# Mutating a minibinder against a MIP18 family-like protein

The target is a MIP18 family-like domain-containing protein from unclassified Candidatus Omnitrophota.

Target sequence: MEPERTLEEKIWDALRLCYDYEIPVNIVELGLIYGFKIEELPGGWKSVEVRMTFTSPMCPMGDLIKKDVERRVATVPGVKQVSVVIAFDPPWDPTRMTEAAKLQLGLL

Starting binder: PLSAAERIARINAAFDELHAAYLDAVRYELVENPPEDDDEFDRLKAMFIALGQRIWRRRREMIAEVLRQQ

The predicted pose of the binder on its target:
């Protein structure tokens, strides 16, 4: 039996279920997640703010990806509110991808 | 006869067109007219991700074959 995962680990797991369609790799492996903040709400609930970017400023799938992040993180037990902040500073570049993602895409 | 670079440029041009059409389909089916059922929506998303991965893999395979012929 593995140890009980923390709230933060569960949030990262949820984010790994979200994919980019232009580069079809999960958004964590792609390096799109800059971080997240967890805030307390009444009744022991949590509010999660995710800071993320896209592979380009003109991402046509941006709303689809953002909504998928909101939905997936909201499924984490204890999370009542999710917001997503899109940031382009720093800009995304391919060096942010994990080595595994680069190998999967043939970039190495 | 074409150089390897010219062959690769043609392969990339063809896959760029295929990828654009693929993304248009994703937009239509997942953004503009998404399924109402959550399970069907999730399945359709997974199908498009797998298709996108297959397109990327095929492009890489064709380019690798050209390079092996060098």
């Amino acid at each position: 039996m593995e140890p009980e995962r923390t709230l933060e680990e569960k949030i990262w797991d949820a984010l790994r279920l979200c994919y980019d369609y232009e580069i079809p790799v999960n958004i964590v492996e792609l390096g799109l997640i800059y971080g997240f903040k967890i805030e307390e709400l009444p009744g022991g609930w949590k509010s999660v703010e995710v800071r993320m970017t896209f592979t380009s400023p003109m991402c046509p799938m941006g709303d689809l990806i953002k909504k998928d992040v909101e939905r997936r993180v909201a499924t984490v037990p204890g999370v009542k509110q999710v917001s997503v902040v899109i940031a382009f500073d720093p800009p995304w570049d391919p060096t942010r991808m994990t080595e595994a993602a680069k190998l999967q895409l043939g970039l190495l | 006869p074409l150089s390897a670079a010219e062959r690769i440029a043609r392969i990339n041009a063809a896959f760029d067109e295929l990828h654009a059409a693929y993304l248009d389909a994703v937009r239509y089916e997942l953004v503009e007219n998404p399924p109402e059922d959550d399970d069907e929506f999730d399945r359709l998303k997974a199908m498009f991700i797998a298709l996108g991965q297959r397109i990327w893999r095929r492009r890489r395979e064709m380019i690798a074959e050209v390079l092996r012929q060098q």

All structures and binding effects here were computed, and none was tested experimentally.

## Contacts along the binder's two helices

With Asp42 to Asn and Gln53 to Asn in place, the binder was predicted to fall far short of its parent, the starting design. Neutralizing position 42 removed a salt bridge to the target's Arg71, while the shorter Asn53 hydrogen-bonded to the target's Tyr19 instead of the Pro24 backbone. The binder's Phe48 and Ile49 also left the target's Tyr21. Neither mutation could be blamed individually.

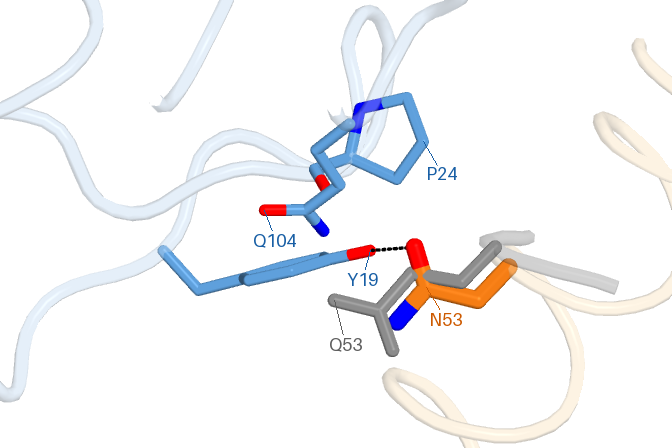
Gln53 to Asn near the target's Tyr19, Pro24 and Gln104, with the old side chain gray, the new one orange and target residues blue. Only one of the repeated predictions is pictured each time, with dashes for its possible hydrogen bonds; only those that persist from model to model count as bonds in the text.

Lys45 to Arg, on helix 2, had a strongly unfavorable predicted effect. Arginine kept the salt bridge to the target's Asp68 but lost lysine's contact with Tyr21, and the binder's Phe48 lost that ring too. Positive charge alone seemed insufficient, perhaps because the broad guanidinium group fitted poorly.

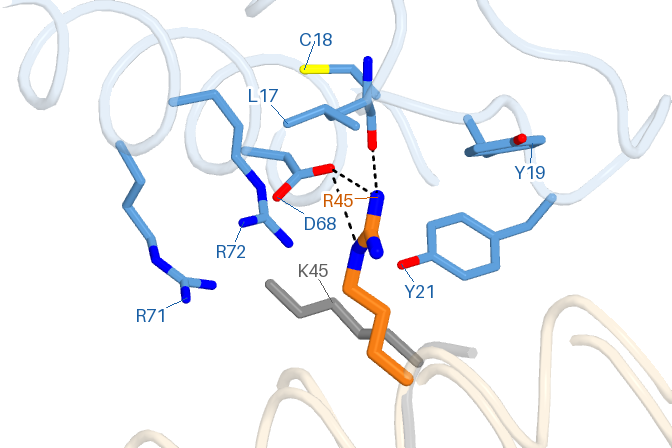
Lys45 to Arg beside the target's Leu17, Tyr21, Asp68, Arg71 and Arg72.

The next mutant carried His19 to Leu on helix 1, and its predicted affinity held about steady. Histidine had rested against the target's Glu22 and hydrogen-bonded to its backbone, whereas leucine made no lasting contact. That bond apparently contributed little, and the parent was kept.

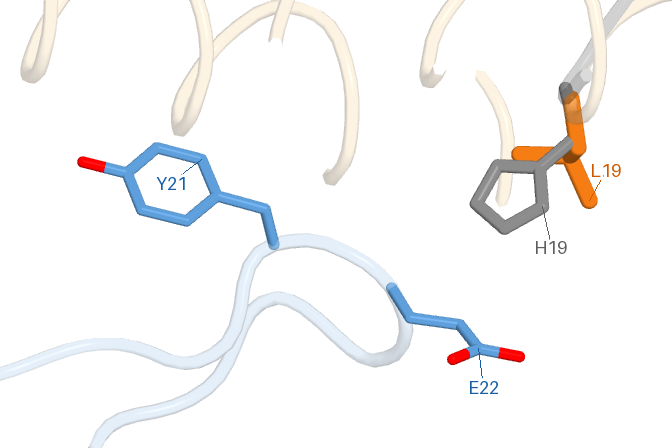
His19 to Leu near the target's Tyr21 and Glu22.

With Lys45 to Tyr and Ile49 to Trp, the modeled binder did far worse than the parent. The original residues had both touched the target's Tyr21, with Lys45 also pairing with Asp68. The mutant could not be placed reliably on the target, so crowding by the larger rings was only a possible explanation.

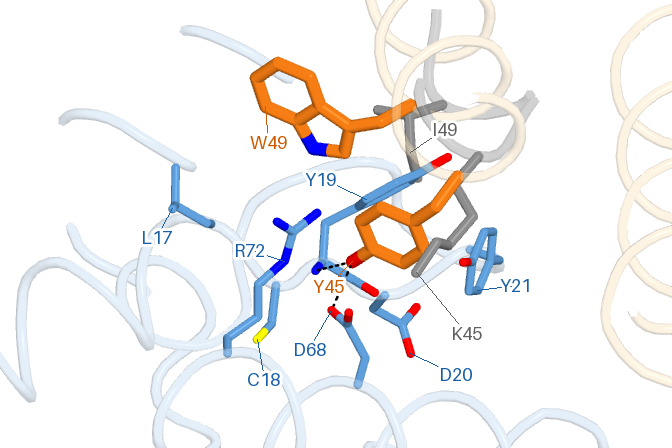
Lys45 to Tyr and Ile49 to Trp, with the target's Tyr19, Tyr21, Asp68 and Arg72.

## The target's Tyr21 loop and C-terminal tail

Arg60 to Gly, on helix 2, was favorable for predicted binding. Arginine had lain against the target's Gly106, and glycine made no steady contact. However, the binder's Trp56 now reached the target's Leu107, and the binder's Tyr22 hydrogen-bonded to the Tyr21 backbone. Removing a long side chain may have let these neighbors settle closer. This mutant became the parent.

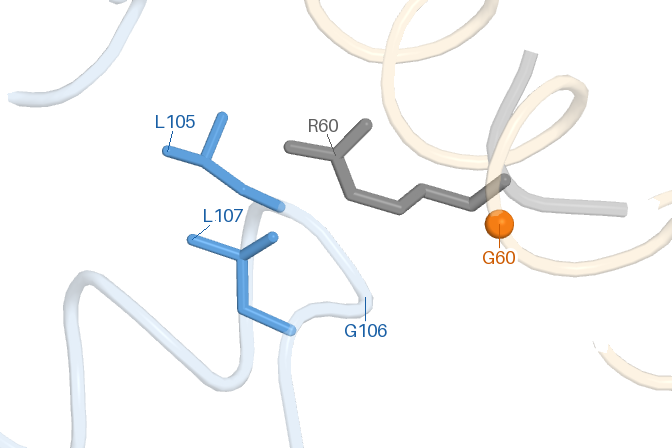
Arg60 to Gly near the target's Leu105, Gly106 and Leu107.

When helix 1 received Tyr22 to Trp and Arg27 to Ala, predicted affinity fell sharply. Tryptophan leaned on the target's Tyr21 but, lacking tyrosine's hydroxyl, lost the backbone hydrogen bond. The binder's Leu23 gained contact with Tyr21 while Phe48 lost it. Position 27 only grazed the target's Met61 either way, making Trp22 the likelier, though unproven, cause.

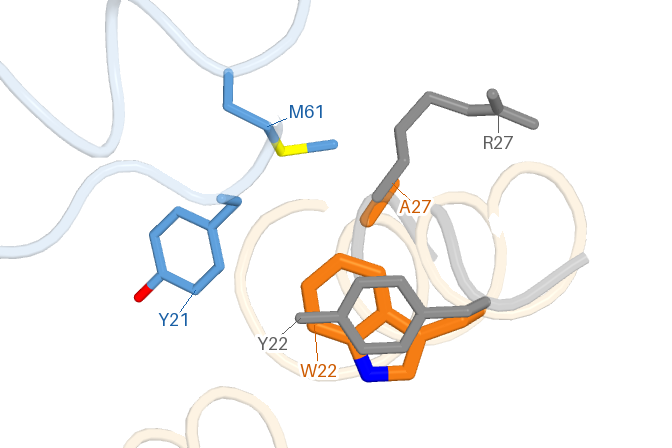
Tyr22 to Trp and Arg27 to Ala near the target's Tyr21 and Met61.

With Trp56 to Leu, the binder was expected to underperform the parent. The indole had spanned the target's Ile23, Pro24, Leu105 and Leu107 while hydrogen-bonding to the Glu22 backbone. Leucine, smaller and with no side-chain donor, retained only Leu105.

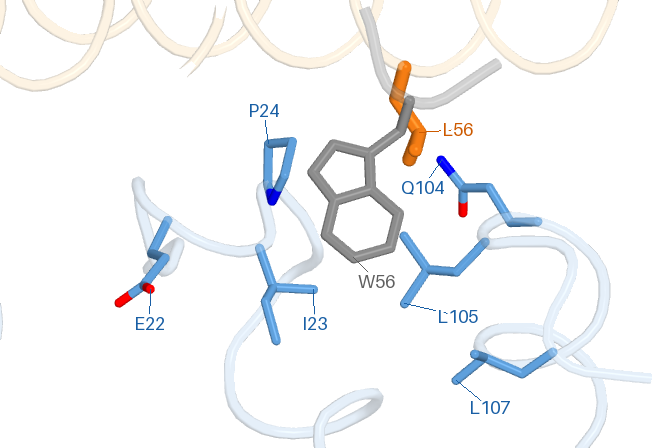
Trp56 to Leu among the target's Glu22, Ile23, Pro24, Leu105 and Leu107.

Asp42 to Glu together with Trp56 to Met was unfavorable in the prediction. The longer Glu42 kept the salt bridge to the target's Arg71, lost that to Arg72 and approached the like-charged Asp68. Met56 touched the target's Pro24 and Leu105 without bonding to Glu22, and the binder's Tyr22 lost its hydrogen bond. Either mutation could have contributed.

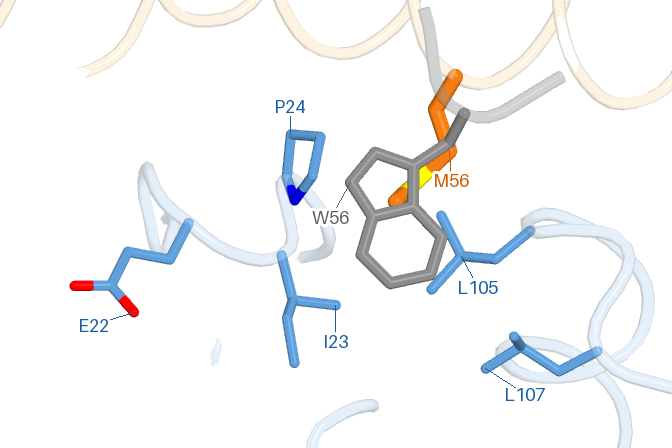
Trp56 to Met among the target's Glu22, Ile23, Pro24, Leu105 and Leu107.

Trp56 to Ile lowered the computed affinity. Isoleucine reached the target's Pro24 and Leu105 but gave up Ile23, Leu107 and the bond to Glu22. Alongside leucine and methionine, it suggested that hydrophobicity alone did not satisfy this site.

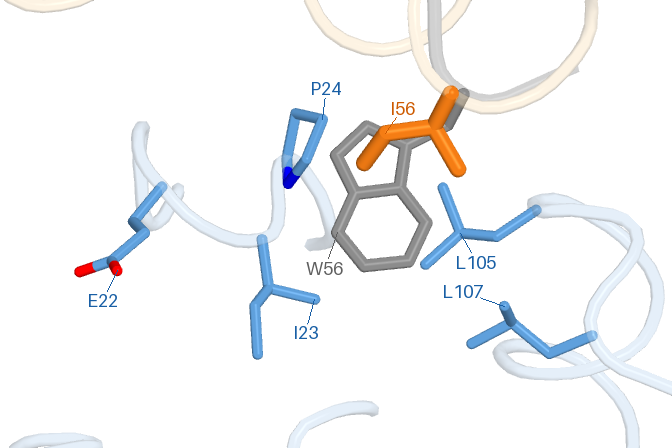
Trp56 to Ile among the target's Glu22, Ile23, Pro24, Leu105 and Leu107.

## The nonpolar surface around the target's Tyr21

With Leu30 to Met on helix 1, the binder was predicted to outbind the parent. Both side chains contacted the target's Tyr21 and Leu64, but elsewhere the binder's Asp38 gained a salt bridge to the target's Arg71, and Phe41 met the target's Asp68. Flexible, unbranched methionine may have allowed helix 2 to sit more snugly. Met30 was carried forward.

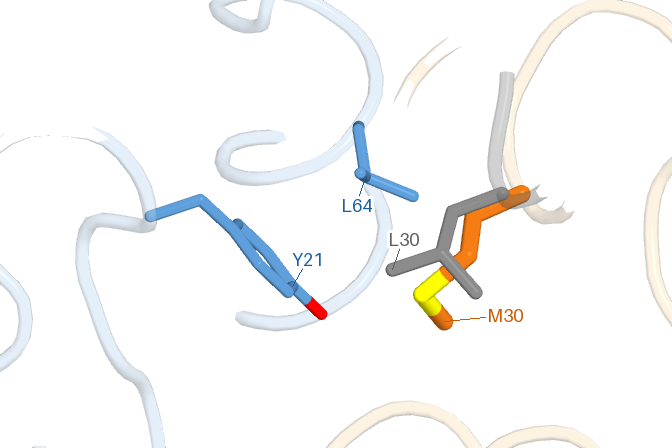
Leu30 to Met beside the target's Tyr21 and Leu64.

Leu23 to Trp combined with Gly60 to His was highly unfavorable for modeled binding. Trp23 added the target's Pro60 to leucine's contacts with Glu22 and Met61, and Trp56 gained a bond to the target's Leu105 backbone. Yet the binder's His19 and Tyr22 lost their hydrogen bonds to the target backbone. His60, like glycine, only brushed the target's Gly106. Added bulk at either position may have shifted the binder.

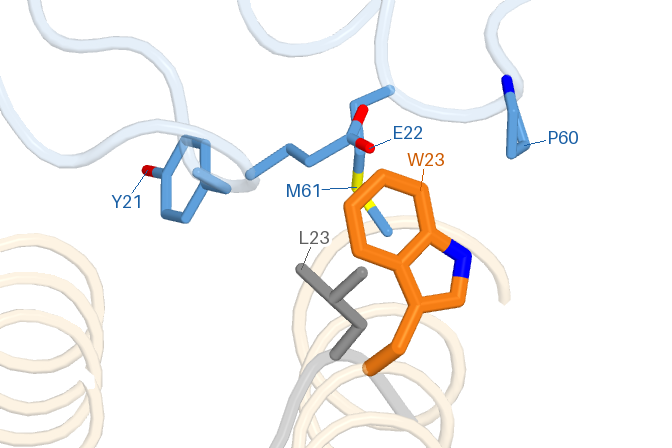
Leu23 to Trp near the target's Tyr21, Glu22, Pro60 and Met61.

When Ile49 to Phe was introduced on helix 2, predicted affinity dropped steeply. Isoleucine had nestled against the target's Tyr19, Tyr21 and Pro24. Phenylalanine kept Tyr19 and Pro24 but exchanged Tyr21 for Val25, suggesting that a large ring could not occupy the same niche.

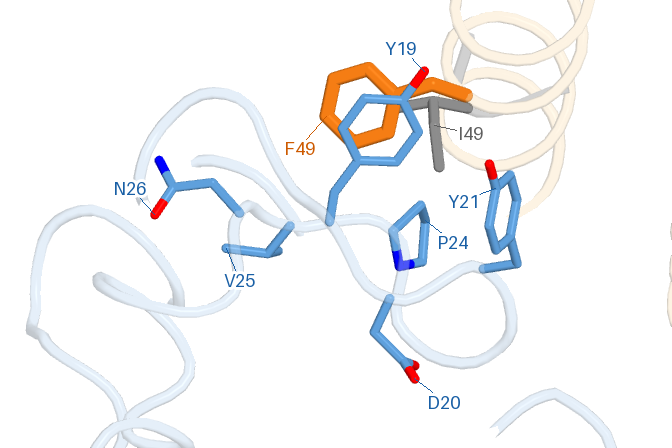
Ile49 to Phe among the target's Tyr19, Tyr21, Pro24 and Val25.

## The charged patch at the target's Asp68, Arg71 and Arg72

With Asp38 to Glu and Lys45 to Glu, the binder was predicted to trail the parent by a wide margin. Glu38 kept its salt bridge to the target's Arg71. Glu45 paired with the target's Arg72 and hydrogen-bonded to Tyr21, but lost lysine's bond to the Leu17 backbone and faced Asp68 with a like charge. The binder's Phe41 and Tyr22 also lost contacts. Charge reversal was the plausible cause, though it was not tested alone.

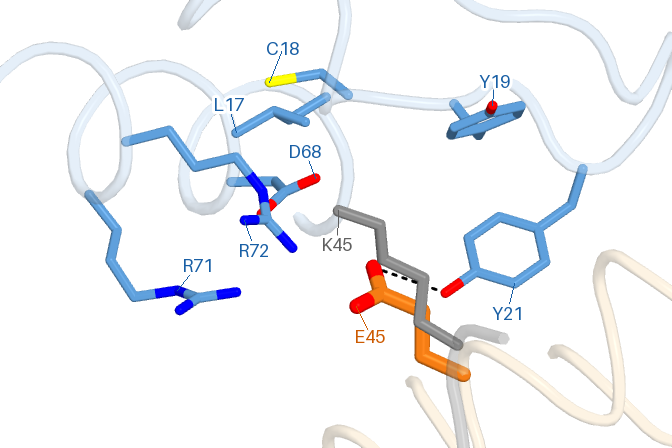
Lys45 to Glu beside the target's Leu17, Tyr21, Asp68, Arg71 and Arg72.

The computed effect of Lys45 to Arg with Arg57 to Gln was strongly unfavorable. Arg45 retained the target's Tyr21 and Asp68 but not the Leu17 hydrogen bond, and Gln57 lost a bond to the target's Gln104 backbone. The contacts that Asp38 and Phe41 had gained with Met30 also disappeared. Arginine's earlier result suggested that position 45 could account for much of this.

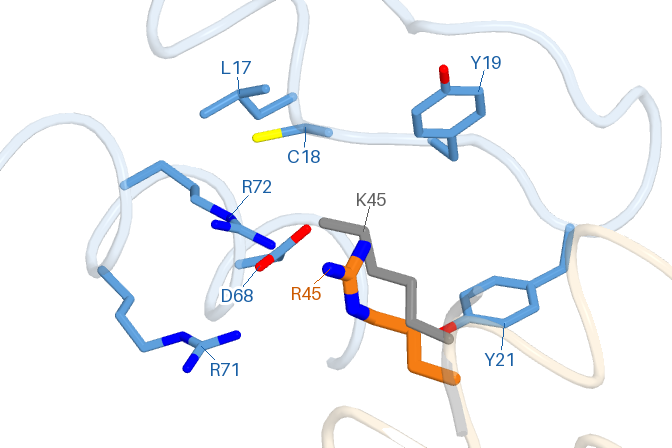
Lys45 to Arg with the target's Leu17, Tyr21, Asp68, Arg71 and Arg72.

Lys45 to Tyr, now made alone, greatly reduced predicted affinity. Tyrosine touched the target's Tyr21 and hydrogen-bonded to Asp68 and the Tyr19 backbone, but could not form a salt bridge. The binder's Asp38 again lost Arg71, and Phe41 lost Asp68. This site seemed to need both lysine's charge and its slender shape.

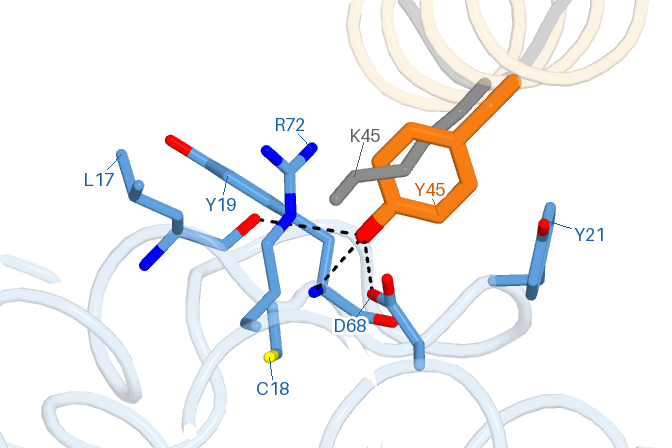
Lys45 to Tyr beside the target's Tyr19, Tyr21, Asp68 and Arg72.

## Across the binding face

With Arg27 to Leu and Trp56 to Tyr, the modeled binder outperformed the parent. Leu27 settled against the target's nonpolar Pro60, which arginine had only skimmed. Tyr56 gave up the target's Ile23 and Leu107 but kept Pro24, Leu105 and the Glu22 backbone bond, consistent with a need for a ring bearing a donor. The binder's Arg57 lost its bond to Gln104, so that contact looked dispensable. Neither mutation could take sole credit, and both were carried forward.

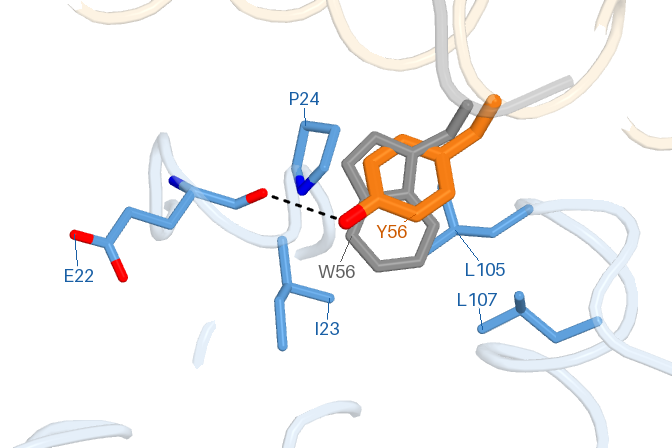
Trp56 to Tyr among the target's Glu22, Ile23, Pro24, Leu105 and Leu107.

Phe41 to Leu with Asp42 to Glu was unfavorable for predicted binding. The smaller Leu41 lost phenylalanine's contacts with the target's Leu64 and Asp68. Glu42 still paired with the target's Arg71 and Arg72 but again neared Asp68. The binder's Asp38 and Lys45 also released Arg71 and Leu17, respectively. Lost packing and charge repulsion could both have mattered.

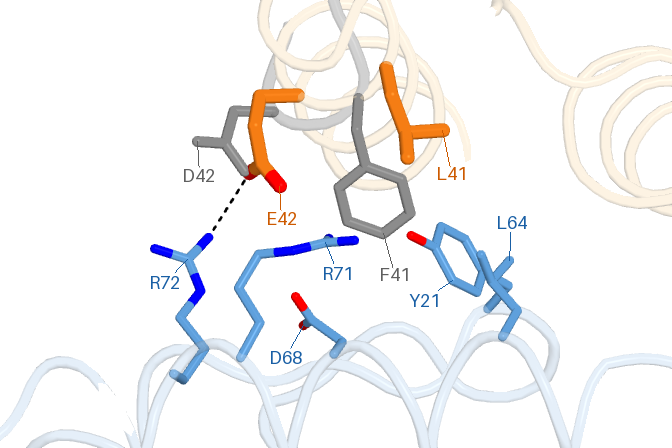
Phe41 to Leu and Asp42 to Glu near the target's Leu64, Asp68, Arg71 and Arg72.

With the change of Tyr56 to Ile, predicted affinity declined. Isoleucine preserved the contacts with the target's Pro24 and Leu105 but lost the Glu22 hydrogen bond, and the binder's Met30 slipped off Tyr21. This strengthened the case for an aromatic donor.

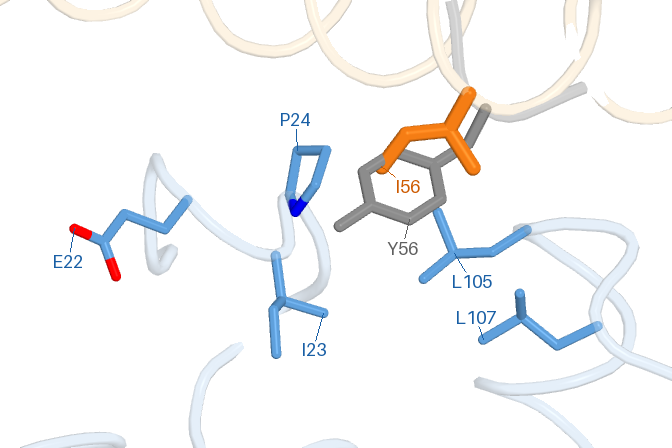
Tyr56 to Ile among the target's Glu22, Pro24 and Leu105.

With Val26 to Ile on helix 1 and Arg59 to Glu on helix 2, the binder was predicted to bind less well than the parent. Ile26 touched the target's Tyr21 and Met61 just as valine had, and Glu59 lost only a glancing contact with the target's Leu107. The contacts did not explain the decline.

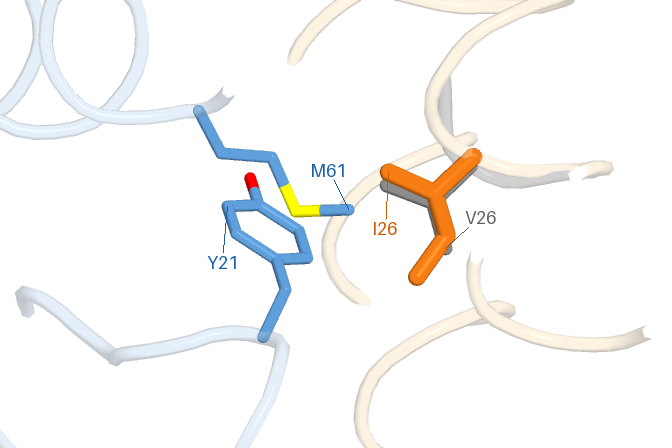
Val26 to Ile beside the target's Tyr21 and Met61.

## What the target wants from a binder

The best design carried Arg27 to Leu, Leu30 to Met, Trp56 to Tyr and Arg60 to Gly. It had a confidently modeled interface and was predicted to bind far better than the starting design.

Final binder: PLSAAERIARINAAFDELHAAYLDAVLYEMVENPPEDDDEFDRLKAMFIALGQRIYRRRGEMIAEVLRQQ

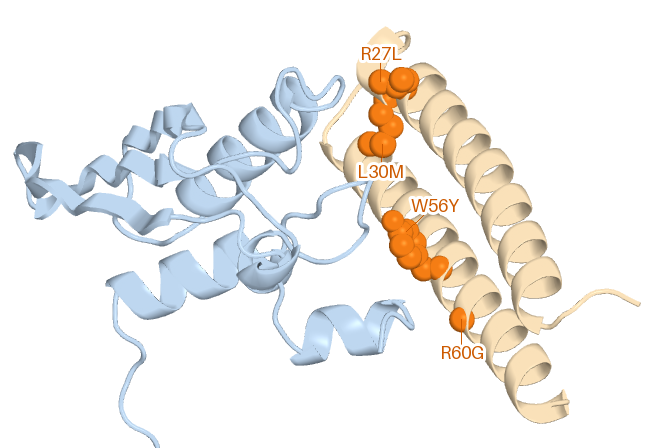
The final complex, with the target pale blue, the binder pale orange and side chains that differ from the start as orange spheres.

The predictions favored surrounding the target's Tyr21 with the binder's nonpolar Val26, Met30, Phe48 and Ile49, while Tyr22 bonded to its backbone. Met30, Val31 and Phe41 covered the target's Leu64, and Leu27 met Pro60. Position 56 did best with an aromatic donor, tyrosine or tryptophan, that could reach the target's Glu22 backbone. Glycine was preferred to arginine at 60, while His19 was replaceable.

At the charged patch, the models favored lysine at 45 facing the target's Asp68, with short acids at 38 and 42 facing its arginines. They argued against replacing Lys45, even with arginine, against large rings at 49 and against aliphatic residues at 56. Tryptophan at 22 or 23 and glutamate at 42 also looked best avoided, although that evidence came only from double mutants.